# Fitting a nanobody to a RelE family toxin

The site on this toxin, a type II toxin-antitoxin RelE family protein from an uncultured Campylobacter species, posed a mixed chemical problem. A strand from Arg4 to Tyr7 offered hydrogen-bonding groups, while neighboring helices set greasy leucines among lysines and a glutamate. A binder had to cover the hydrophobic surface without stranding the polar groups around it.

Target sequence: MRWRTEYNEQVLKELARLDKVDAKMILSSIQEFADRFSPEYEKSLMASGKIKKLKSKRNLYRLRFRVFRVIYCKENEQLKILVIRIGHRKDVYENL

Starting nanobody: EVQLVESGGGLVQAGGSLRLSCVASGIMDDNRLMAWYRQPPGNERDWVATIISRSTAIADSVKGRFTVSRDNAKNTLYLQMNSLEPEDTATYYCWDAEYDIWGQGTLVTVSS

In silico complex, binder last:
Amino acid sequence: MRWRTEYNEQVLKELARLDKVDAKMILSSIQEFADRFSPEYEKSLMASGKIKKLKSKRNLYRLRFRVFRVIYCKENEQLKILVIRIGHRKDVYENL
Amino acid sequence: EVQLVESGGGLVQAGGSLRLSCVASGIMDDNRLMAWYRQPPGNERDWVATIISRSTAIADSVKGRFTVSRDNAKNTLYLQMNSLEPEDTATYYCWDAEYDIWGQGTLVTVSS
């Protein structure tokens, strides 16, 4: 079962400001994750430390890629991409 | 070879509406990010709108007036432009992120 991916408007605005190579790499990485997504796959990535459930009022998850991080939530078998941050930014959680 | 062709531009009076179309020669699906940009006379190309899957973003300068949509069966991206202002005068381009290609553009002129 493949989960659909939706993007928060601010994420699309941020992608529009990046150069095309970086935007394409980020989009491709997120789509690859979504194509493989299952509760079992998510659980395995949590065990390895690539996904962490965040302490917040919402059911938010942080997914680490090599050069960026994504904050997502899950609703009705959809992955909603809420935040993208490039590099190591500790304030990613403060803006949720 | 993948090509993008814009159409629907023209001369319109302020307050009017236009719908731009961008026909892609390749297969269009939900996973392709497509966007509209515009280049006002003598200025740089500015981002207007983005669509991927059901998700959209609209530049603040045109939010509430412009809407982006697409019809994958027709391989066509649309930009609906309402309440047009003279400042919206520009050549409008569509862009396909997968192939990093642009259309040739369609001119929109908004007269006062």
């Amino acid at each position: 079962m493949r989960w659909r991916t939706e993007y928060n408007e601010q994420v699309l605005k941020e992608l529009a400001r990046l150069d095309k190579v970086d935007a394409k790499m980020i989009l491709s990485s997120i789509q690859e994750f979504a194509d493989r997504f299952s509760p079992e796959y998510e659980k395995s990535l949590m065990a390895s430390g690539k996904i962490k459930k965040l302490k917040s009022k919402r059911n938010l998850y942080r997914l680490r890629f090599r050069v960026f991080r994504v904050i997502y939530c899950k609703e009705n078998e959809q992955l909603k991409i809420l935040v993208i941050r490039i590099g190591h930014r500790k304030d990613v959680y403060e803006n949720l | 070879e993948v090509q993008l062709v814009e159409s629907g531009g023209g001369l319109v009076q302020a307050g009017g509406s236009l719908r731009l179309s961008c026909v892609a020669s390749g297969i269009m699906d939900d996973n392709r990010l497509m966007a509209w940009y515009r280049q006002p006379p003598g200025n740089e190309r500015d981002w207007v709108a983005t669509i991927i899957s059901r998700s959209t973003a609209i530049a603040d300068s045109v939010k509430g007036r412009f809407t982006v949509s697409r019809d994958n069966a027709k391989n066509t991206l649309y930009l609906q432009m309402n309440s047009l202002e003279p400042e919206d005068t520009a050549t409008y381009y569509c862009w396909d992120a997968e192939y990093d290609i642009w259309g040739q553009g369609t001119l929109v002129t908004v007269s006062s």

Residues were numbered sequentially along each chain, not by an antibody scheme. All structures were modeled and all binding outcomes were predictions drawn from them, not measurements. Each variant was built on the current lead, initially the starting nanobody, and compared with it.

## N31Q, L33V, S55N and I58M

In the binder's CDR1, Asn31 made a backbone hydrogen bond to target Gln31, and Leu33 rested on target Leu27. In CDR2, Ser55 lay against target Tyr7 and bonded to its backbone, while Ile58 grazed target Glu9 and Lys13.

These swaps were expected to weaken the complex greatly. No reliable binding arrangement emerged, so the responsible swap could not be identified.

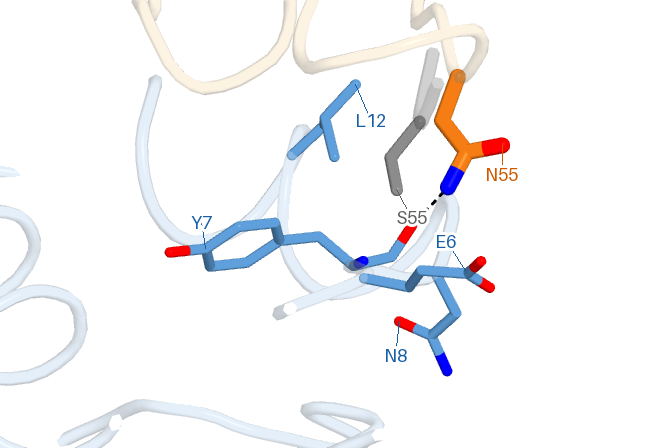
S55N near target Glu6, Tyr7 and Leu12, with the old side chain gray, the new one orange and target residues blue. Throughout, dashed lines are the polar contacts of just the one model drawn; only those that persist from model to model count as bonds in the text.

## S53N, R54S, I58Y and D100N

Binder Ser53 brushed target Thr5, and Arg54 pressed against the like-charged target Arg4. Ile58 skimmed the target's Glu9 and Lys13, and CDR3 Asp100 its Lys20.

Predicted affinity after these swaps stood above that of the starting nanobody, and the variant became the current lead. Asn53 hydrogen-bonded to target Arg4 and Thr5, and the backbones of Ser54 and Ser55 bonded to target Glu6. Tyr58 and Asn100 remained peripheral, while Asn31 traded its hydrogen bond for packing. Less charge repulsion and better bonding along the strand probably helped, though no swap was isolated.

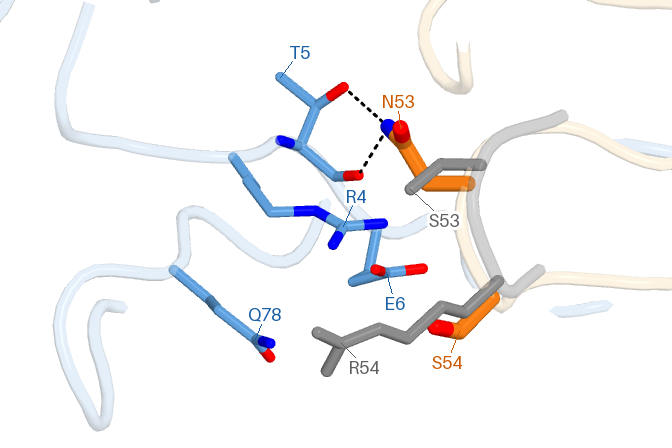
S53N and R54S beside target Arg4, Thr5 and Glu6.

## L33Y, T50R, S55G and Y58F

Binder Leu33 and Thr50 covered target Leu27 and Leu12, respectively. Ser55 bonded to target Glu6 and Tyr7, and Tyr58 sat at the rim.

Computed affinity following these swaps turned out much lower, and the binder could not be placed with confidence. Arginine may have brought charge onto a hydrophobic patch, while glycine removed a hydrogen-bonding hydroxyl.

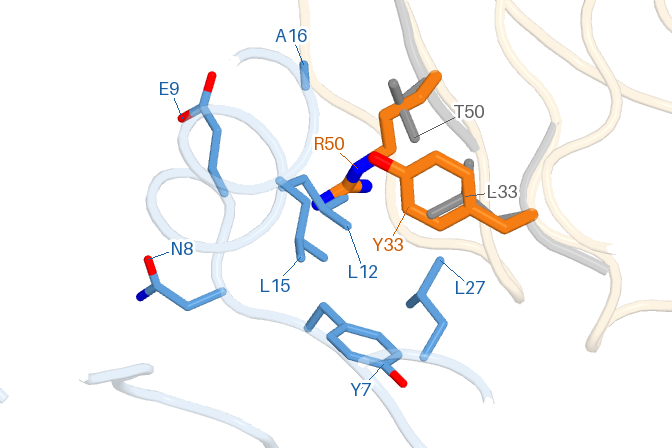
L33Y and T50R near target Leu12 and Leu27, overlaid on the earlier design's pose.

## N31T, T50I and A57R

Binder Asn31 leaned on target Gln31, Thr50 on target Leu12, and Ala57 on target Glu9 and Leu12.

The result was a much worse binder by prediction, with no dependable pose. Although arginine can pair with glutamate, the space beside target Leu12 may have been too tight for these larger residues.

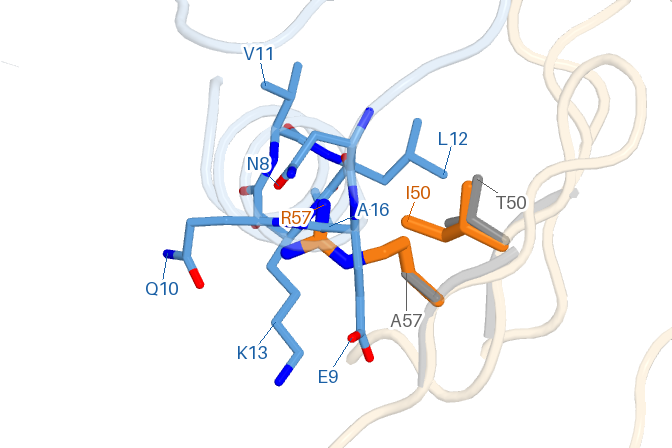
A57R and T50I near target Glu9, Leu12 and Lys13, overlaid on the earlier design's pose.

## N53Y, W95E and E98K

Binder Asn53 bonded to target Arg4 and Thr5. In CDR3, Trp95 lay against target Lys20, and the Glu98 backbone bonded to target Lys24.

These swaps were expected to weaken the complex. The binder adopted a different pose, with Tyr53 against target Lys20, Ala23, Lys24 and Leu27, and neither Glu95 nor Lys98 in steady contact. Losing both the strand bonds and the tryptophan's broad face plausibly unseated it.

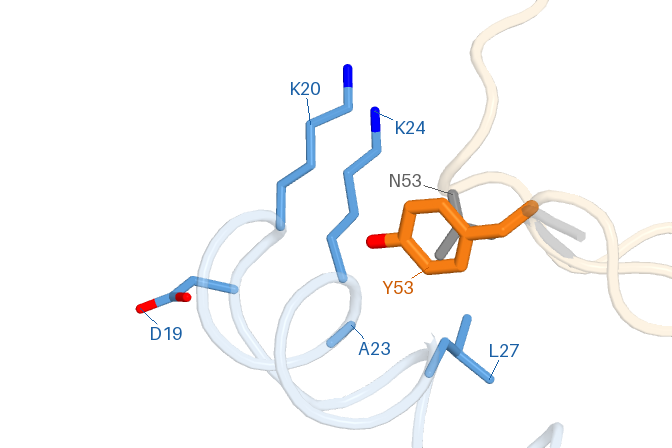
N53Y near target Lys20, Ala23, Lys24 and Leu27, with the old binder overlaid on the new pose.

## N31F, S55K, Y58R and N100S

Binder Asn31 touched target Gln31, and Ser55 held target Glu6 and Tyr7. Tyr58 and Asn100 made only glancing contacts.

Modeled affinity after these swaps stood far below that of the current lead, and the docking was uncertain. Lysine probably could not reproduce serine's short-range bonds, although the other swaps may have contributed.

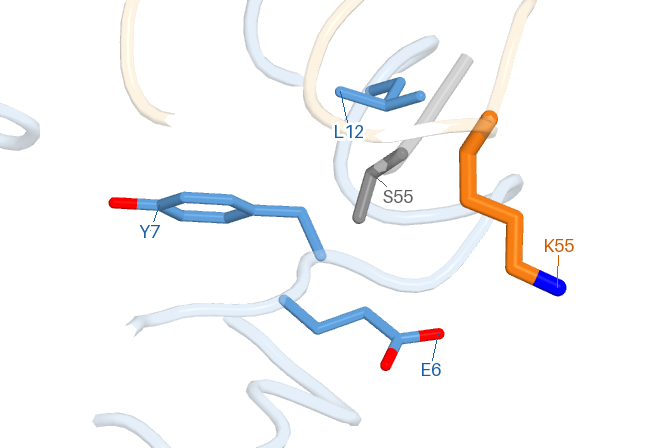
S55K beside target Glu6, Tyr7 and Leu12.

## I52M and S55K

Binder Ile52 nestled against target Tyr7 and Leu12, close to the hydrogen bonds between Ser55 and the target strand.

Predicted affinity following this pair turned out much lower. Met52 kept only the Tyr7 contact, and Lys55 formed a salt bridge with target Glu6 in place of serine's bonds. Binder Tyr37 gained a bond to the target Ala16 backbone, but Asp30 lost its salt bridge to target Arg4, Asn31 its packing, and Asn53 a bond to target Thr5. The new ion pair apparently could not replace a close-fitting network.

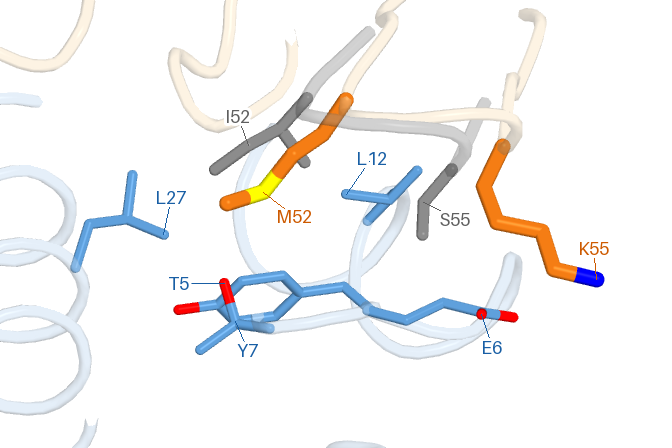
S55K and I52M near target Glu6, Tyr7 and Leu12.

## N53Q, A57T, W95R and E98Q

Binder Asn53 engaged the target's Arg4 and Thr5, Ala57 its Glu9 and Leu12, Trp95 its Lys20, and Glu98 its Lys24.

This was a far worse binder in the prediction, and its orientation was unresolved. Glutamine may have overreached the strand, and Arg95 would have put positive charge beside target Lys20.

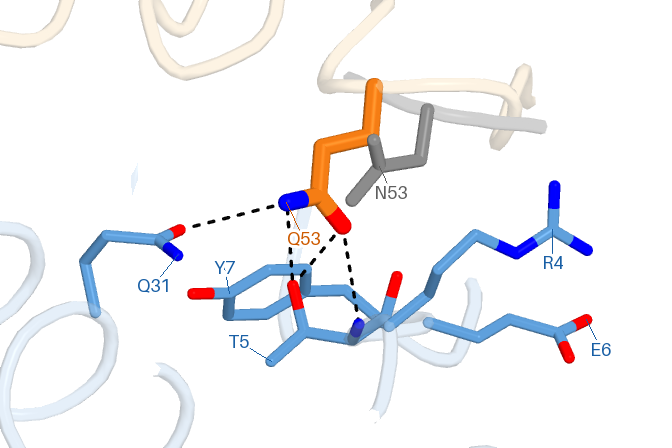
N53Q beside target Arg4, Thr5 and Glu6.

## I52R, S55R and Y58E

Binder Ile52 and Ser55 both lay on target Tyr7, while Tyr58 hardly reached target Glu9 and Lys13.

These swaps were expected to weaken the complex severely, and no convincing pose was found. Two long, charged arginines were probably hard to accommodate where compact, neutral side chains had fitted.

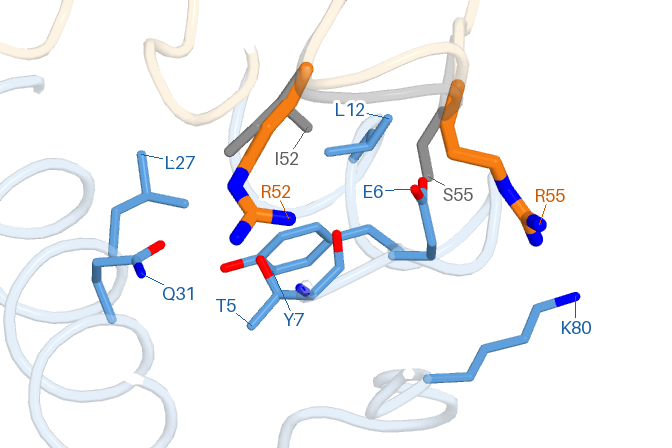
I52R and S55R near target Glu6, Tyr7 and Leu12, overlaid on the earlier design's pose.

## D30S and T56I

Binder Asp30, in CDR1, formed a salt bridge with target Arg4. Thr56, in CDR2, lightly touched target Glu9 and Leu12.

Computed affinity after this pair stood above that of the current lead, so both swaps were carried forward. Ser30 had no steady contact and Ile56 remained marginal. Ile52 also lost its packing on target Leu12, and Asn53 one bond to target Thr5. The contacts did not explain the gain.

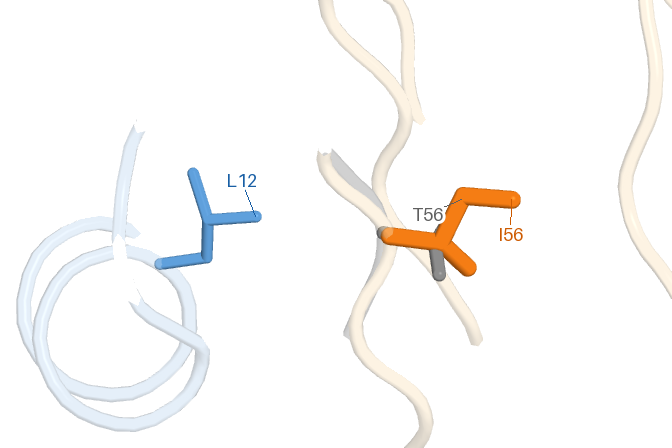
T56I beside target Leu12.

## A97W and N100R

In CDR3, Ala97 skimmed target Lys24 and Leu27, and Asn100 skimmed target Lys20, Val21 and Lys24.

Modeled affinity following these swaps turned out far lower. Yet Trp97 packed against target Lys20 and Ala23 and made a backbone bond to target Lys24, which also met Arg100 and formed a salt bridge with Glu98. Crowding or repulsion among the target's lysines may have outweighed these added contacts.

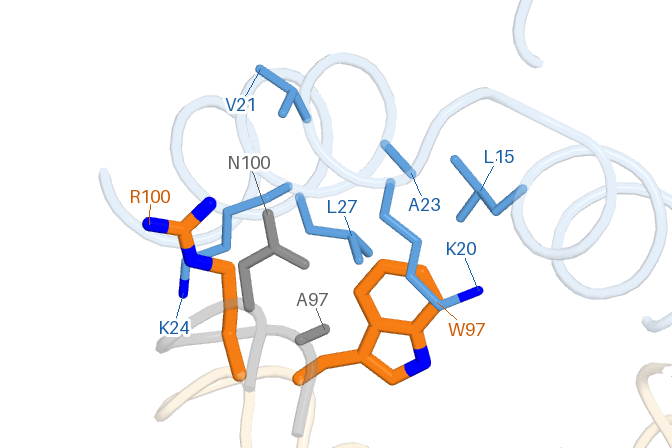
A97W and N100R near target Lys20, Ala23 and Lys24.

## N53S, S54K and W95I

Binder Asn53 bonded to the target Thr5 backbone, the Ser54 backbone bonded to target Glu6, and Trp95 covered target Lys20.

The prediction was a much worse binder, without a trustworthy pose. Lys54 restored a positive charge near target Arg4, and isoleucine offered less surface than tryptophan; either could have mattered.

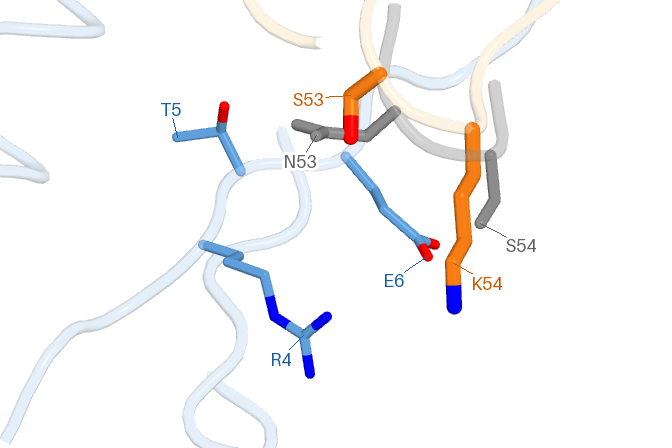
N53S and S54K beside target Arg4, Thr5 and Glu6.

## L33F, N53E, S54H and Y58W

Binder Leu33 sat on target Leu27, Asn53 and Ser54 bonded to target Thr5 and Glu6, and Tyr58 was peripheral.

These swaps were expected to weaken the complex sharply, and the binder's position remained in doubt. Glutamate lacked asparagine's side-chain hydrogen-bond donor, and the three larger rings may have crowded the interface.

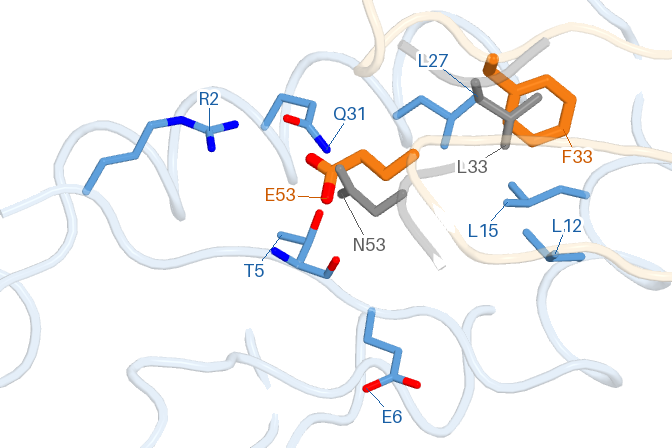
L33F and N53E near target Thr5, Glu6 and Leu27.

## L33V and N100W

Binder Leu33 contacted target Leu27, while Asn100 just reached target Lys20, Val21 and Lys24.

Predicted affinity after this pair stood far below that of the current lead, with no credible docking. Valine may have been too short to reach the target leucine, or tryptophan too bulky for the helix surface.

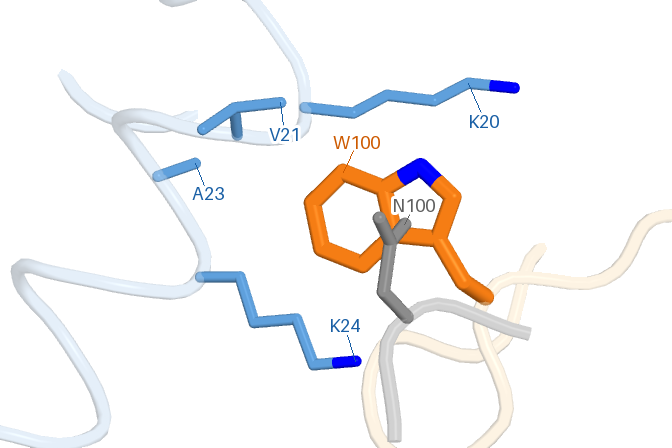
N100W near target Lys20, Val21 and Lys24.

## R32H, M34L and E98K

Binder Arg32 and Met34, in CDR1, had no steady target contact, and Glu98 by now only grazed target Lys24.

Computed affinity following these swaps turned out higher, and the variant became the current lead. His32 and Leu34 made no steady contact either, and Lys98 stayed marginal, but Asn53 regained its second bond to target Thr5. An indirect effect on loop shape was possible, though the contacts left the cause open. E98K had also appeared in a variant predicted to be weaker, so it earned no individual credit.

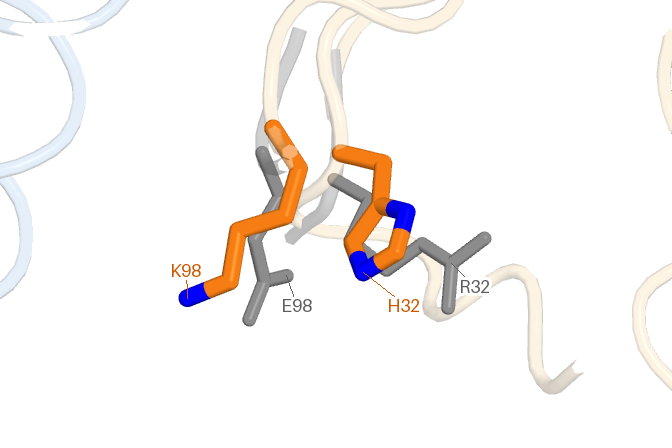
E98K and R32H, with no target residue near enough to be drawn.

## L33Y, T50Y and I52L

Binder Leu33, Thr50 and Ile52 rested on target Leu27, Leu12 and Tyr7, respectively.

The modeling gave a far worse binder that could not be reliably positioned. The tyrosines may have overfilled the space, and leucine branches differently from isoleucine. This patch seemed to require shape as well as hydrophobicity.

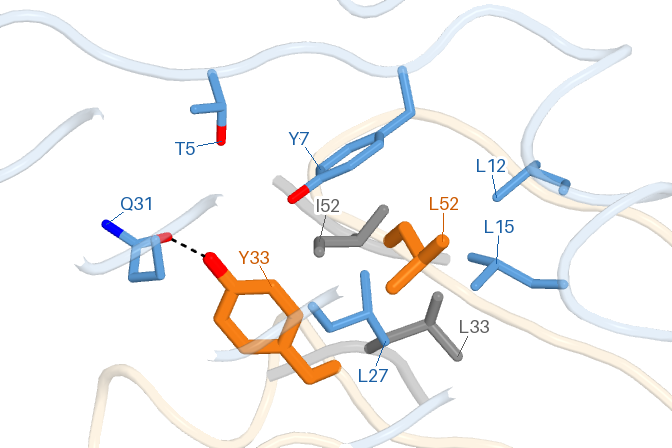
L33Y and I52L near target Tyr7, Leu12 and Leu27.

## S55Y and I56G

Binder Ser55 bonded to target Glu6 and Tyr7, and Ile56 brushed target Leu12.

This pair was expected to weaken the complex greatly, and no well-defined pose resulted. Tyrosine kept a hydroxyl but probably held it too far out for serine's bonds, while glycine may have loosened the loop.

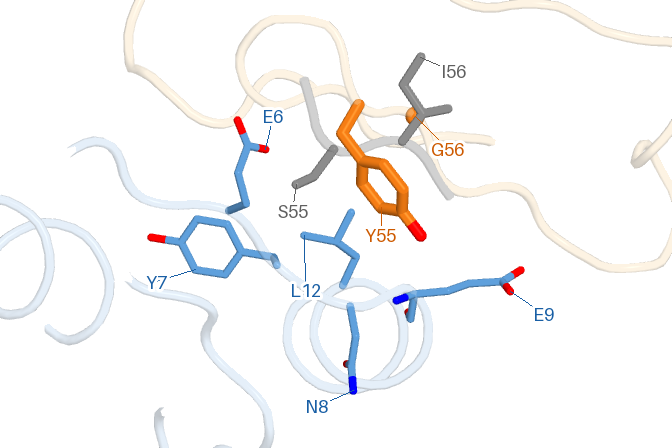
S55Y and I56G near target Glu6, Tyr7 and Leu12, overlaid on the earlier design's pose.

## S54A and Y99G

Binder Ser54 now bonded to target Glu6 through both backbone and side chain. Tyr99, in CDR3, scarcely touched target Lys24.

Predicted affinity after this pair stood below that of the current lead. Ala54 kept only the backbone bond, and Gly99 remained marginal. The missing hydroxyl was a likely cost, though a more flexible CDR3 could have shared the blame.

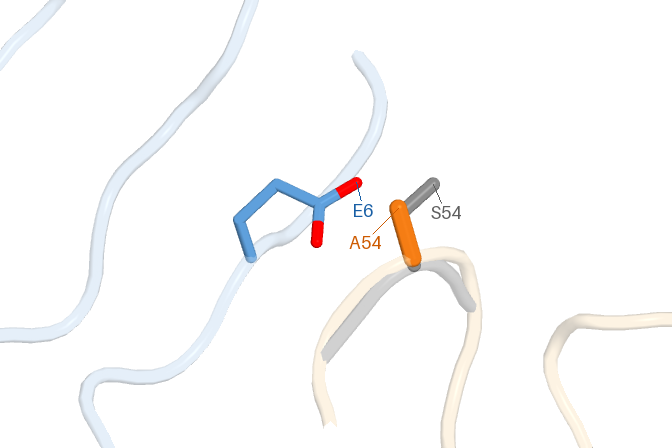
S54A beside target Glu6.

## What this target asked of a binder

The best design was the variant made with R32H, M34L and E98K, which also carried D30S, S53N, R54S, T56I, I58Y and D100N. It was predicted to bind far better than the start, with a confidently modeled interface.

Final nanobody: EVQLVESGGGLVQAGGSLRLSCVASGIMDSNHLLAWYRQPPGNERDWVATIINSSIAYADSVKGRFTVSRDNAKNTLYLQMNSLEPEDTATYYCWDAKYNIWGQGTLVTVSS

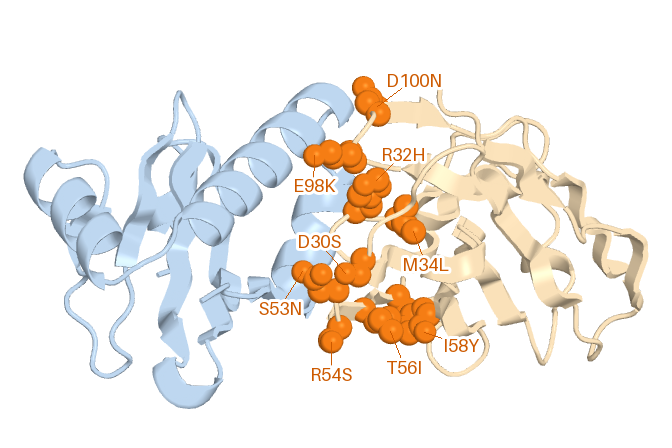
The final complex, with the target pale blue, the binder pale orange and side chains that differ from the start as orange spheres.

The predictions favored small, neutral hydrogen-bonding residues in CDR2: Asn53, Ser54 and Ser55 against the target's Thr5, Glu6 and Tyr7. Beside them, they favored compact packing, with Ile52 on the target's Tyr7, Thr50 and Ala57 on its Leu12, Leu33 on its Leu27, and Asn31 on its Gln31.

Along the helices, the favored design laid Tyr37, Trp95, Asn100 and Trp102 against the target's Lys20, and Trp47 against its Lys13 and Ala16. Framework Asp60 and Lys63 paired with target Lys13 and Glu9, although no framework contact was tested by a swap.

Because swaps came in groups, the warnings were inferences. Every variant that altered binder position 33, 50, 52, 55, 57 or 95 was predicted to bind less well. The predictions argued against bulk around the target's leucines, large additions to CDR3 beside its lysines, and long, positively charged side chains along its strand.